# Fitting a minibinder to a Sulfolobaceae thioesterase domain

A binder at this site must cover greasy side chains while accommodating the charges and polar backbone beside them. The target, a thioesterase domain-containing protein from Sulfolobaceae, presents strands bearing leucine and methionine, helices bearing aromatic rings, and a positively charged loop.

Target sequence: MSVTQQDLITYIESHPMSKLLELKVEEITEDRVVVKFPFKELISIPGDMVHGGISMYVLDTVCWSVARLVSDTQVLTLELKFSFLEPLKGKEFRVIGKILKKGKRTIFAEGEIYNDKGKLCVKALGTFMKVN

The starting design is a helical minibinder of 77 residues: SELEDYIKKGIEKIKEVMPDYGNALEDFLKDVIENPDEESELLLQILKRVVQQFQADPELFAFMMNQHIYYFDDFFN

Predicted structure:
Amino acid sequence: MSVTQQDLITYIESHPMSKLLELKVEEITEDRVVVKFPFKELISIPGDMVHGGISMYVLDTVCWSVARLVSDTQVLTLELKFSFLEPLKGKEFRVIGKILKKGKRTIFAEGEIYNDKGKLCVKALGTFMKVN
Amino acid sequence: SELEDYIKKGIEKIKEVMPDYGNALEDFLKDVIENPDEESELLLQILKRVVQQFQADPELFAFMMNQHIYYFDDFFN
Repeated sequence: MSVTQQDLITYIESHPMSKLLELKVEEITEDRVVVKFPFKELISIPGDMVHGGISMYVLDTVCWSVARLVSDTQVLTLELKFSFLEPLKGKEFRVIGKILKKGKRTIFAEGEIYNDKGKLCVKALGTFMKVN
Repeated sequence: SELEDYIKKGIEKIKEVMPDYGNALEDFLKDVIENPDEESELLLQILKRVVQQFQADPELFAFMMNQHIYYFDDFFN
């Protein structure tokens, strides 16, 4: 029940929310998923900052995707913790999901959002259970 | 134990709203209890938090937790 990198690209980019955000996969490796999305006024709050809910969506996407990538079975989210470190401002943002640990029954992943000056703005930690 | 019982009762409530997710949690909990290792206590605390988050707002929890399964399975099944 493993998935391919192309399966994940198709999943990520075909999701209605991803189409709205213009979320695009930049890179998938064996333990890493990288996506980008542009700033849009529609997804912003006063001060030209990206809405925190959008940050949570994209971080959930890369954390789940990288967890699914490394699993031989389906994965379901147990929890996601978000740390909002800096206001997310800029023209384009880079979101990185990577594996922290593969356990027997769980996968721990982290996600990061960088602004277009390379500053880390939001960090996520995700815990996923393997199904079956 | 009281922690395990709390989690079991919470999972029964989750199954009423989210049968597939709740059944997966139940199987996961059984494995944690029956095959204990150095991660078992951490995983029980995580499951406790899952139950607590569901109880705080069951509809929001269900909305947030179904996203990947719904779209991924539809697309590839």

Every verdict on binding here comes from assessing a predicted structure, so both structures and outcomes are computed, not measured. Each mutant changes the working design, the best binder so far, and replaces it only by coming out ahead.

1. The first mutant changes glutamine 67 to serine in the binder's fourth helix, where the glutamine has no lasting contact with the target. The prediction is essentially unchanged. Serine finds no partner either, which probably explains the indifference, and Gln67 stays.

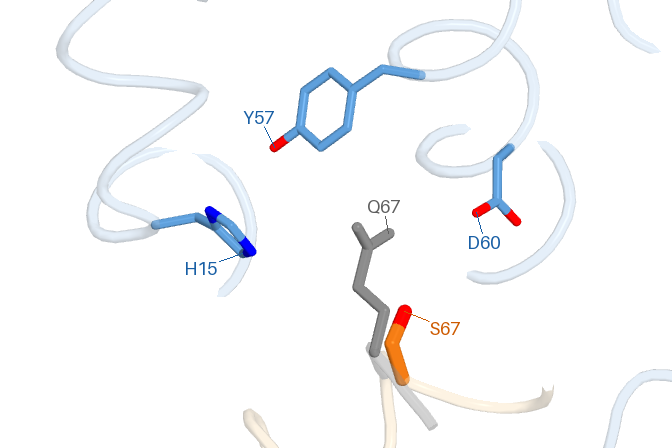
Glutamine 67 to serine, with the old side chain in gray, the new one in orange, and target His15, Tyr57 and Asp60 in blue. These views use one predicted model apiece and draw its polar contacts as dashes; some don't hold up in repeat predictions, and the text doesn't count them.

2. Aspartate 37 to tyrosine comes with valine 50 to serine. The loop aspartate forms a salt bridge with target Arg105, while the valine, in the third helix, rests against target Leu78. The modelled interface deteriorates. Tyr37 lies against target Lys104 and Ser50 hydrogen-bonds to the Leu78 backbone, but binder Val32 and Asn35 lose hold of Arg105. Either lost charge pairing or lost nonpolar packing could be responsible.

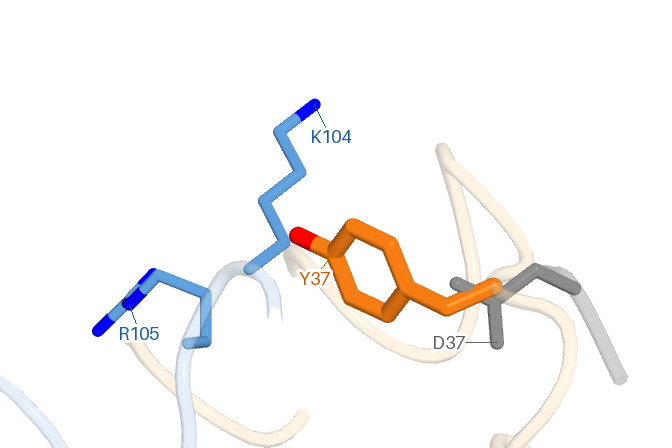
Aspartate 37 to tyrosine, beside target Lys104 and Arg105.

3. This mutant combines phenylalanine 28 to isoleucine with phenylalanine 76 to histidine. From the second helix, Phe28 touches target Leu78, Arg105, Thr106 and Met129; from the fourth, Phe76 meets target Asp7 and Tyr11. The pair is computed to be unfavorable. Ile28 keeps only Arg105 and Met129, and His76 only Asp7, so thinner packing at either position may be the cost.

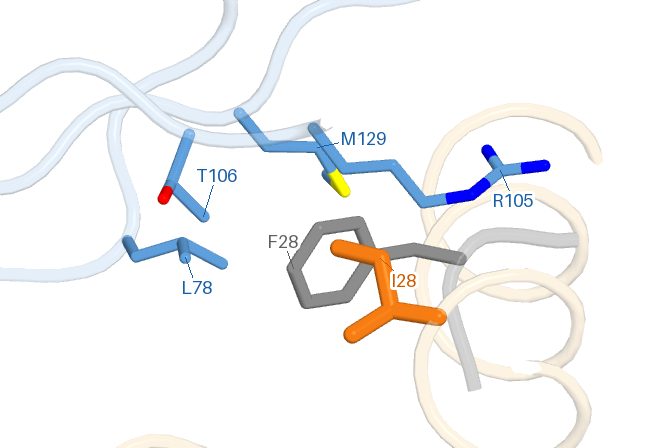
Phenylalanine 28 to isoleucine, among target Leu78, Arg105, Thr106 and Met129.

4. Valine 32 to tryptophan enlarges a second-helix residue that leans on target Arg105. The mutant comes out behind in the prediction. Despite its size, tryptophan only grazes the arginine, suggesting that its ring cannot settle where valine fits.

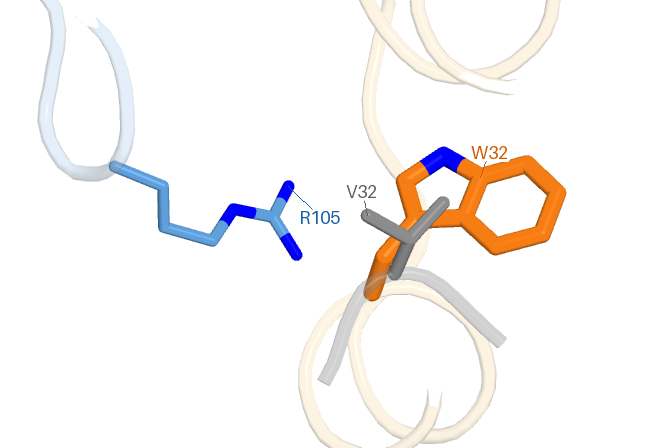
Valine 32 to tryptophan, next to target Arg105.

5. Tyrosine 71 to glutamine replaces a fourth-helix ring lying against target His15 and Pro16. The change is predicted to be tolerated, with no clear gain. Glutamine still touches His15 and hydrogen-bonds to it, perhaps offsetting the lost proline contact. The working design keeps Tyr71.

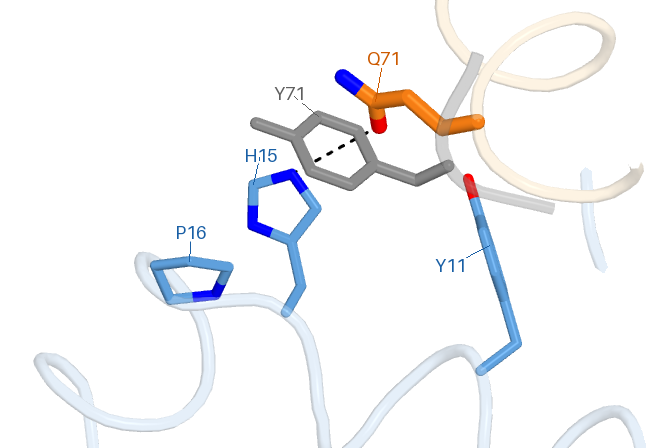
Tyrosine 71 to glutamine, with target Tyr11, His15 and Pro16.

6. Leucine 43 to aspartate puts a charge in the third helix, where leucine contacts target Arg105 and Thr106. The modelled interface improves, and the change is kept. Asp43 forms a salt bridge with Arg105, binder Asp37 gains one with target Lys104, and binder Glu39 trades its pairing with target Lys101 for a hydrogen bond to the Lys104 backbone. Matching the loop's positive charge seems to outweigh some lost nonpolar packing nearby.

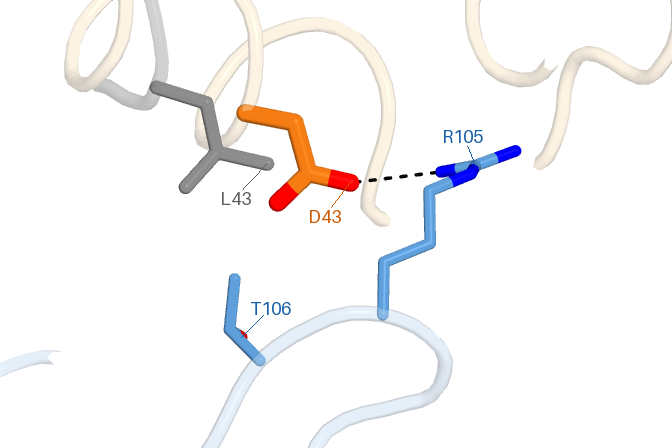
Leucine 43 to aspartate, beside target Arg105 and Thr106.

7. Phenylalanine 72 to isoleucine alters a fourth-helix residue that, in the working design, only brushes target Gln74. This is predicted to be advantageous and carries forward. Ile72 nestles against target Tyr11 and Trp64, binder Phe76 gains contact with both, and binder Tyr71 hydrogen-bonds to the Tyr11 backbone. The smaller side chain may let this whole stretch of helix seat better.

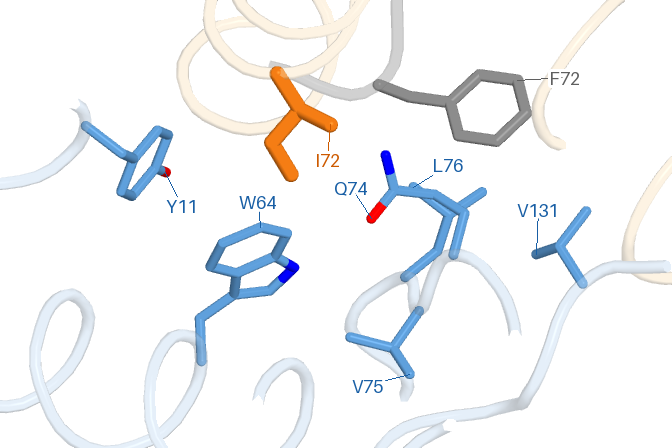
Phenylalanine 72 to isoleucine, with target residues including Tyr11, Trp64 and Gln74.

8. Phenylalanine 28 to tryptophan is paired with isoleucine 72 to lysine. Phe28 now covers target Arg105, Thr106 and Met129, and Ile72 sits against target Tyr11 and Trp64. The mutant comes out far behind in the prediction. Trp28 exchanges Thr106 for target Leu78 and bonds to the Arg105 backbone, while Lys72 keeps both aromatic neighbors and pairs with target Asp60. Added contacts may not repay crowding at one position or a partly buried charge at the other.

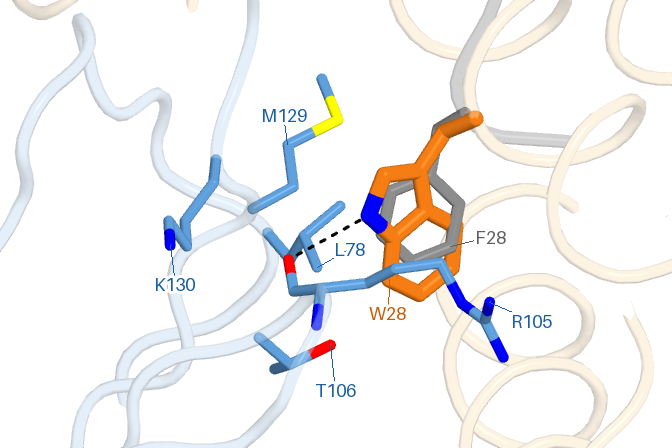
Phenylalanine 28 to tryptophan, among target Leu78, Arg105, Thr106, Met129 and Lys130.

9. Glutamine 67 to glutamate and isoleucine 69 to leucine both fall in the fourth helix. The glutamine has no regular partner, and the isoleucine scarcely reaches target Leu76. Together they are computed to be favorable, and both join the working design. Leu69 now packs against Leu76, while Glu67 makes no consistent contact. Leucine's different branching may fit better, though the new charge could also contribute.

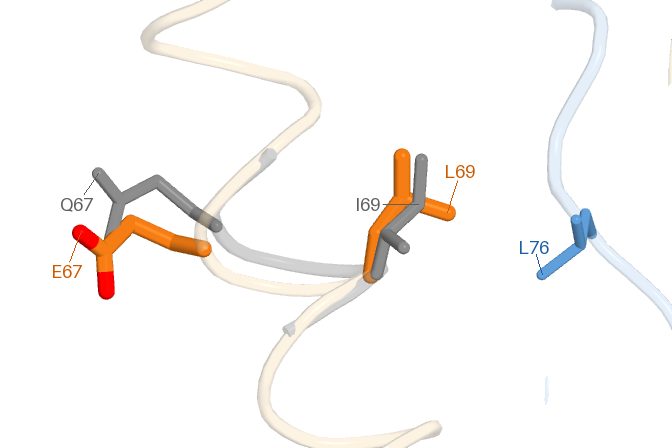
Isoleucine 69 to leucine and glutamine 67 to glutamate, with target Leu76.

10. Aspartate 37 to tryptophan replaces the loop residue that pairs with target Lys104 and Arg105. The modelled interface deteriorates sharply. Tryptophan rests on Lys104, but both salt bridges vanish, and binder Val32 and Asn35 again let go of Arg105. Along with the earlier tyrosine, this suggests that the aspartate organizes its neighbors around the arginine.

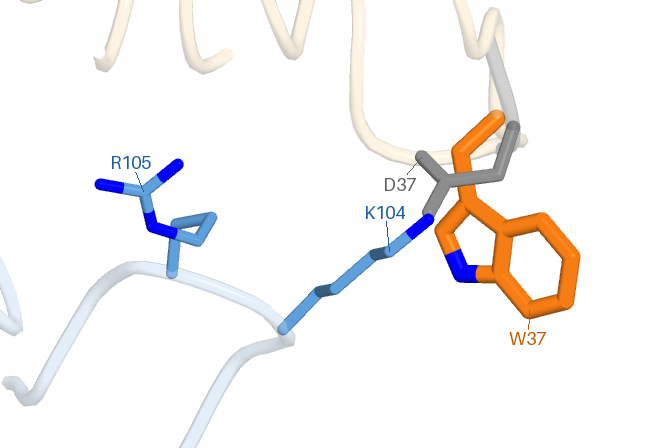
Aspartate 37 to tryptophan, beside target Lys104 and Arg105.

11. Methionine 65 to arginine accompanies asparagine 66 to serine in the fourth helix. Met65 lightly touches target Thr77, and Asn66 has no stable target contact. The combination is predicted to be damaging. Arg65 hydrogen-bonds to the backbone of target Leu78 and Ser66 stays unengaged, while binder Tyr71 loses its bonds to the backbone of target Tyr11 and His15. That loss may outweigh the gain.

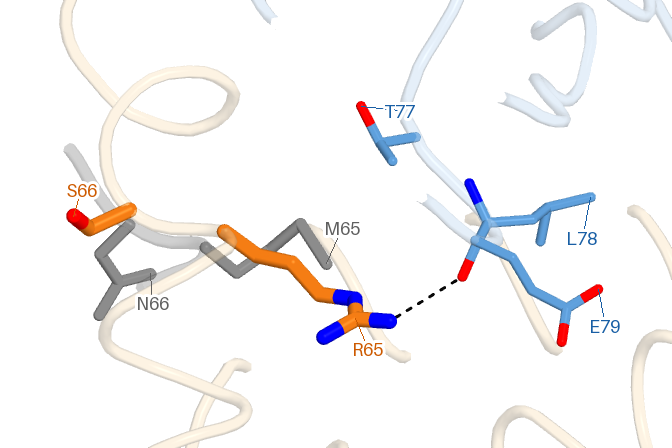
Methionine 65 to arginine and asparagine 66 to serine, with target Thr77, Leu78 and Glu79.

12. Methionine 65 to arginine now comes with tyrosine 6 to phenylalanine, at a first-helix position with no steady target partner. This mutant comes out behind in the prediction. Phe6 gains no contact, Arg65 again bonds to the target's Leu78 backbone, and binder Tyr71 loses its bond to target Tyr11. A small shift along the fourth helix could explain the trade.

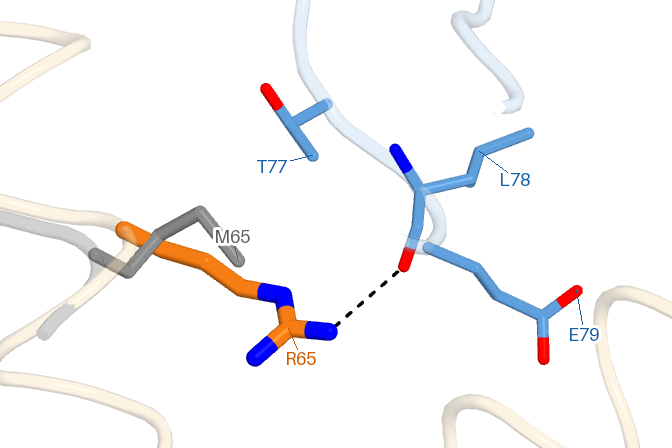
Methionine 65 to arginine, near target Thr77, Leu78 and Glu79.

13. Tyrosine 21 to tryptophan enlarges a second-helix ring that covers target Leu76 and Met129 and hydrogen-bonds to the backbone of target Thr77. The change is computed to be strongly unfavorable. Tryptophan retains all those interactions, so the contacts do not explain the result.

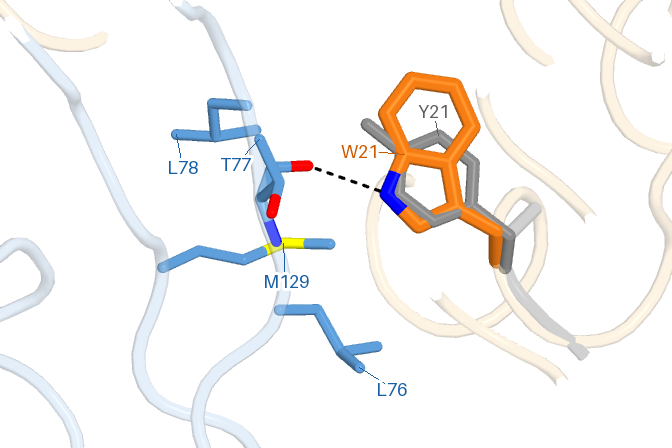
Tyrosine 21 to tryptophan, with target Leu76, Thr77, Leu78 and Met129.

14. Methionine 65 to arginine is combined with tyrosine 70 to aspartate, also in the fourth helix. Met65 skims target Thr77, and Tyr70 has no lasting target contact. The mutant comes out ahead in the prediction and becomes the working design. Arg65 bonds to the target's Leu78 backbone, binder His68 gains a hydrogen bond to target Tyr11, and this time binder Tyr71 keeps its bonds. Asp70 has no target partner but might balance the arginine's charge; neither change is tested alone.

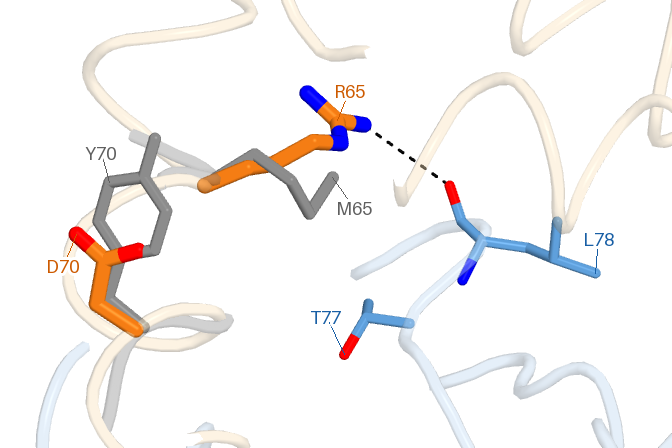
Methionine 65 to arginine and tyrosine 70 to aspartate, with target Thr77 and Leu78.

15. Aspartate 37 to asparagine and aspartate 43 to asparagine swap acids for amides of similar size. Both aspartates pair with target Arg105, and Asp37 also with target Lys104. The modelled interface deteriorates. Asn37 hardly reaches Lys104, and Asn43 only grazes target Thr106. Binder Asp27 picks up Arg105, but binder Val32 and Asn35 lose it. Since shape is nearly preserved, charge probably matters at one or both positions.

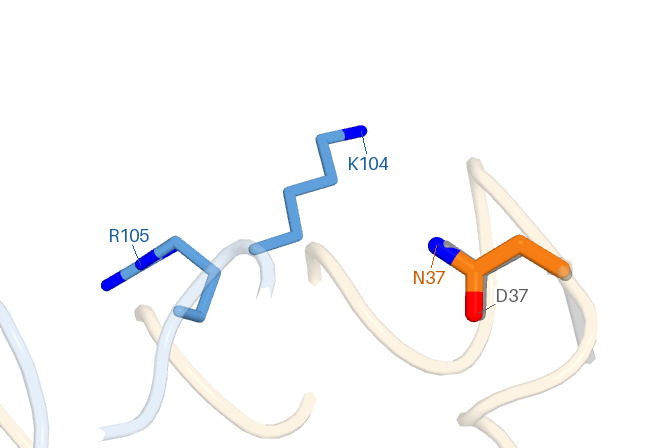
Aspartate 37 to asparagine, beside target Lys104 and Arg105.

16. Tyrosine 71 to histidine alters a ring that now touches target Tyr11 and His15 and hydrogen-bonds to the backbone of each. It is predicted to be highly damaging. Histidine keeps the packing but makes neither bond, plausibly because it is too short. Glutamine may have been tolerated earlier because Tyr71 had not yet formed these bonds.

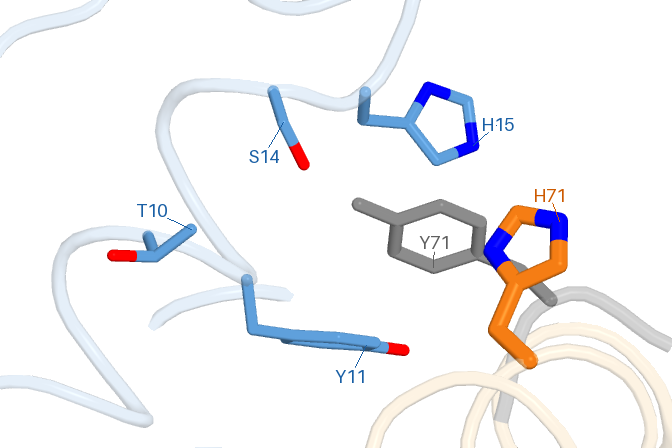
Tyrosine 71 to histidine, with target Thr10, Tyr11, Ser14 and His15.

17. Leucine 69 to glutamine introduces an amide where the fourth helix meets target Leu76. The result is computed to be unfavorable. Glutamine still touches Leu76, but binder His68 loses its bond to target Tyr11, and binder Ile72 parts from target Gln74. A polar group is probably a poorer match for this greasy spot.

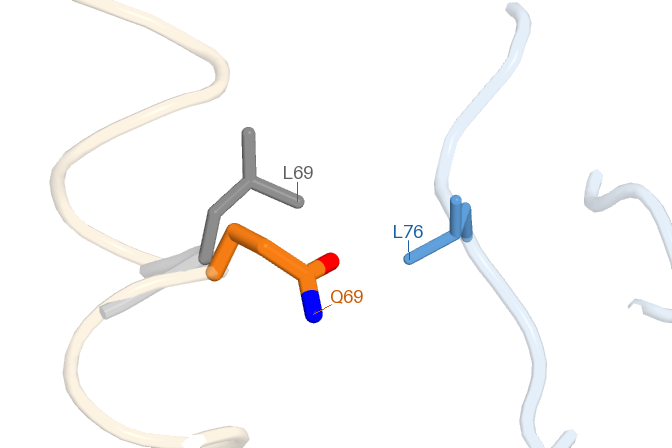
Leucine 69 to glutamine, next to target Leu76.

The best design overall is mutant 14, which comes out far ahead of the start in the prediction and has a confidently modelled interface. Its new residues are Asp43, Arg65, Glu67, Leu69, Asp70 and Ile72.

Final sequence: SELEDYIKKGIEKIKEVMPDYGNALEDFLKDVIENPDEESELDLQILKRVVQQFQADPELFAFMRNEHLDYIDDFFN

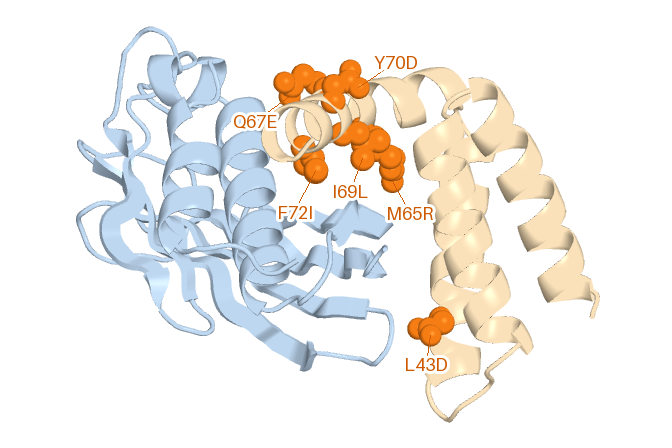
The final complex, with the target in pale blue, the binder in pale orange, and side chains that differ from the start as orange spheres.

At the target's Lys104 and Arg105, the predictions favor acidic partners: aspartates at binder positions 37 and 43, supported by a compact Val32. Over the target's strands, they favor binder Tyr21 and nonpolar Leu69. Binder Phe28 and Val50 also look worth keeping, though their replacements appear only in double mutants.

Against the target's Tyr11 and Trp64, the models prefer isoleucine at binder position 72, with Phe76 alongside and Tyr71 reaching the target backbone. Binder Arg65 comes out ahead only in the company of Asp70. The predictions argue against tryptophan at binder positions 21, 32 and 37, neutralizing the pair of aspartates, glutamine at 69, and histidine at 71.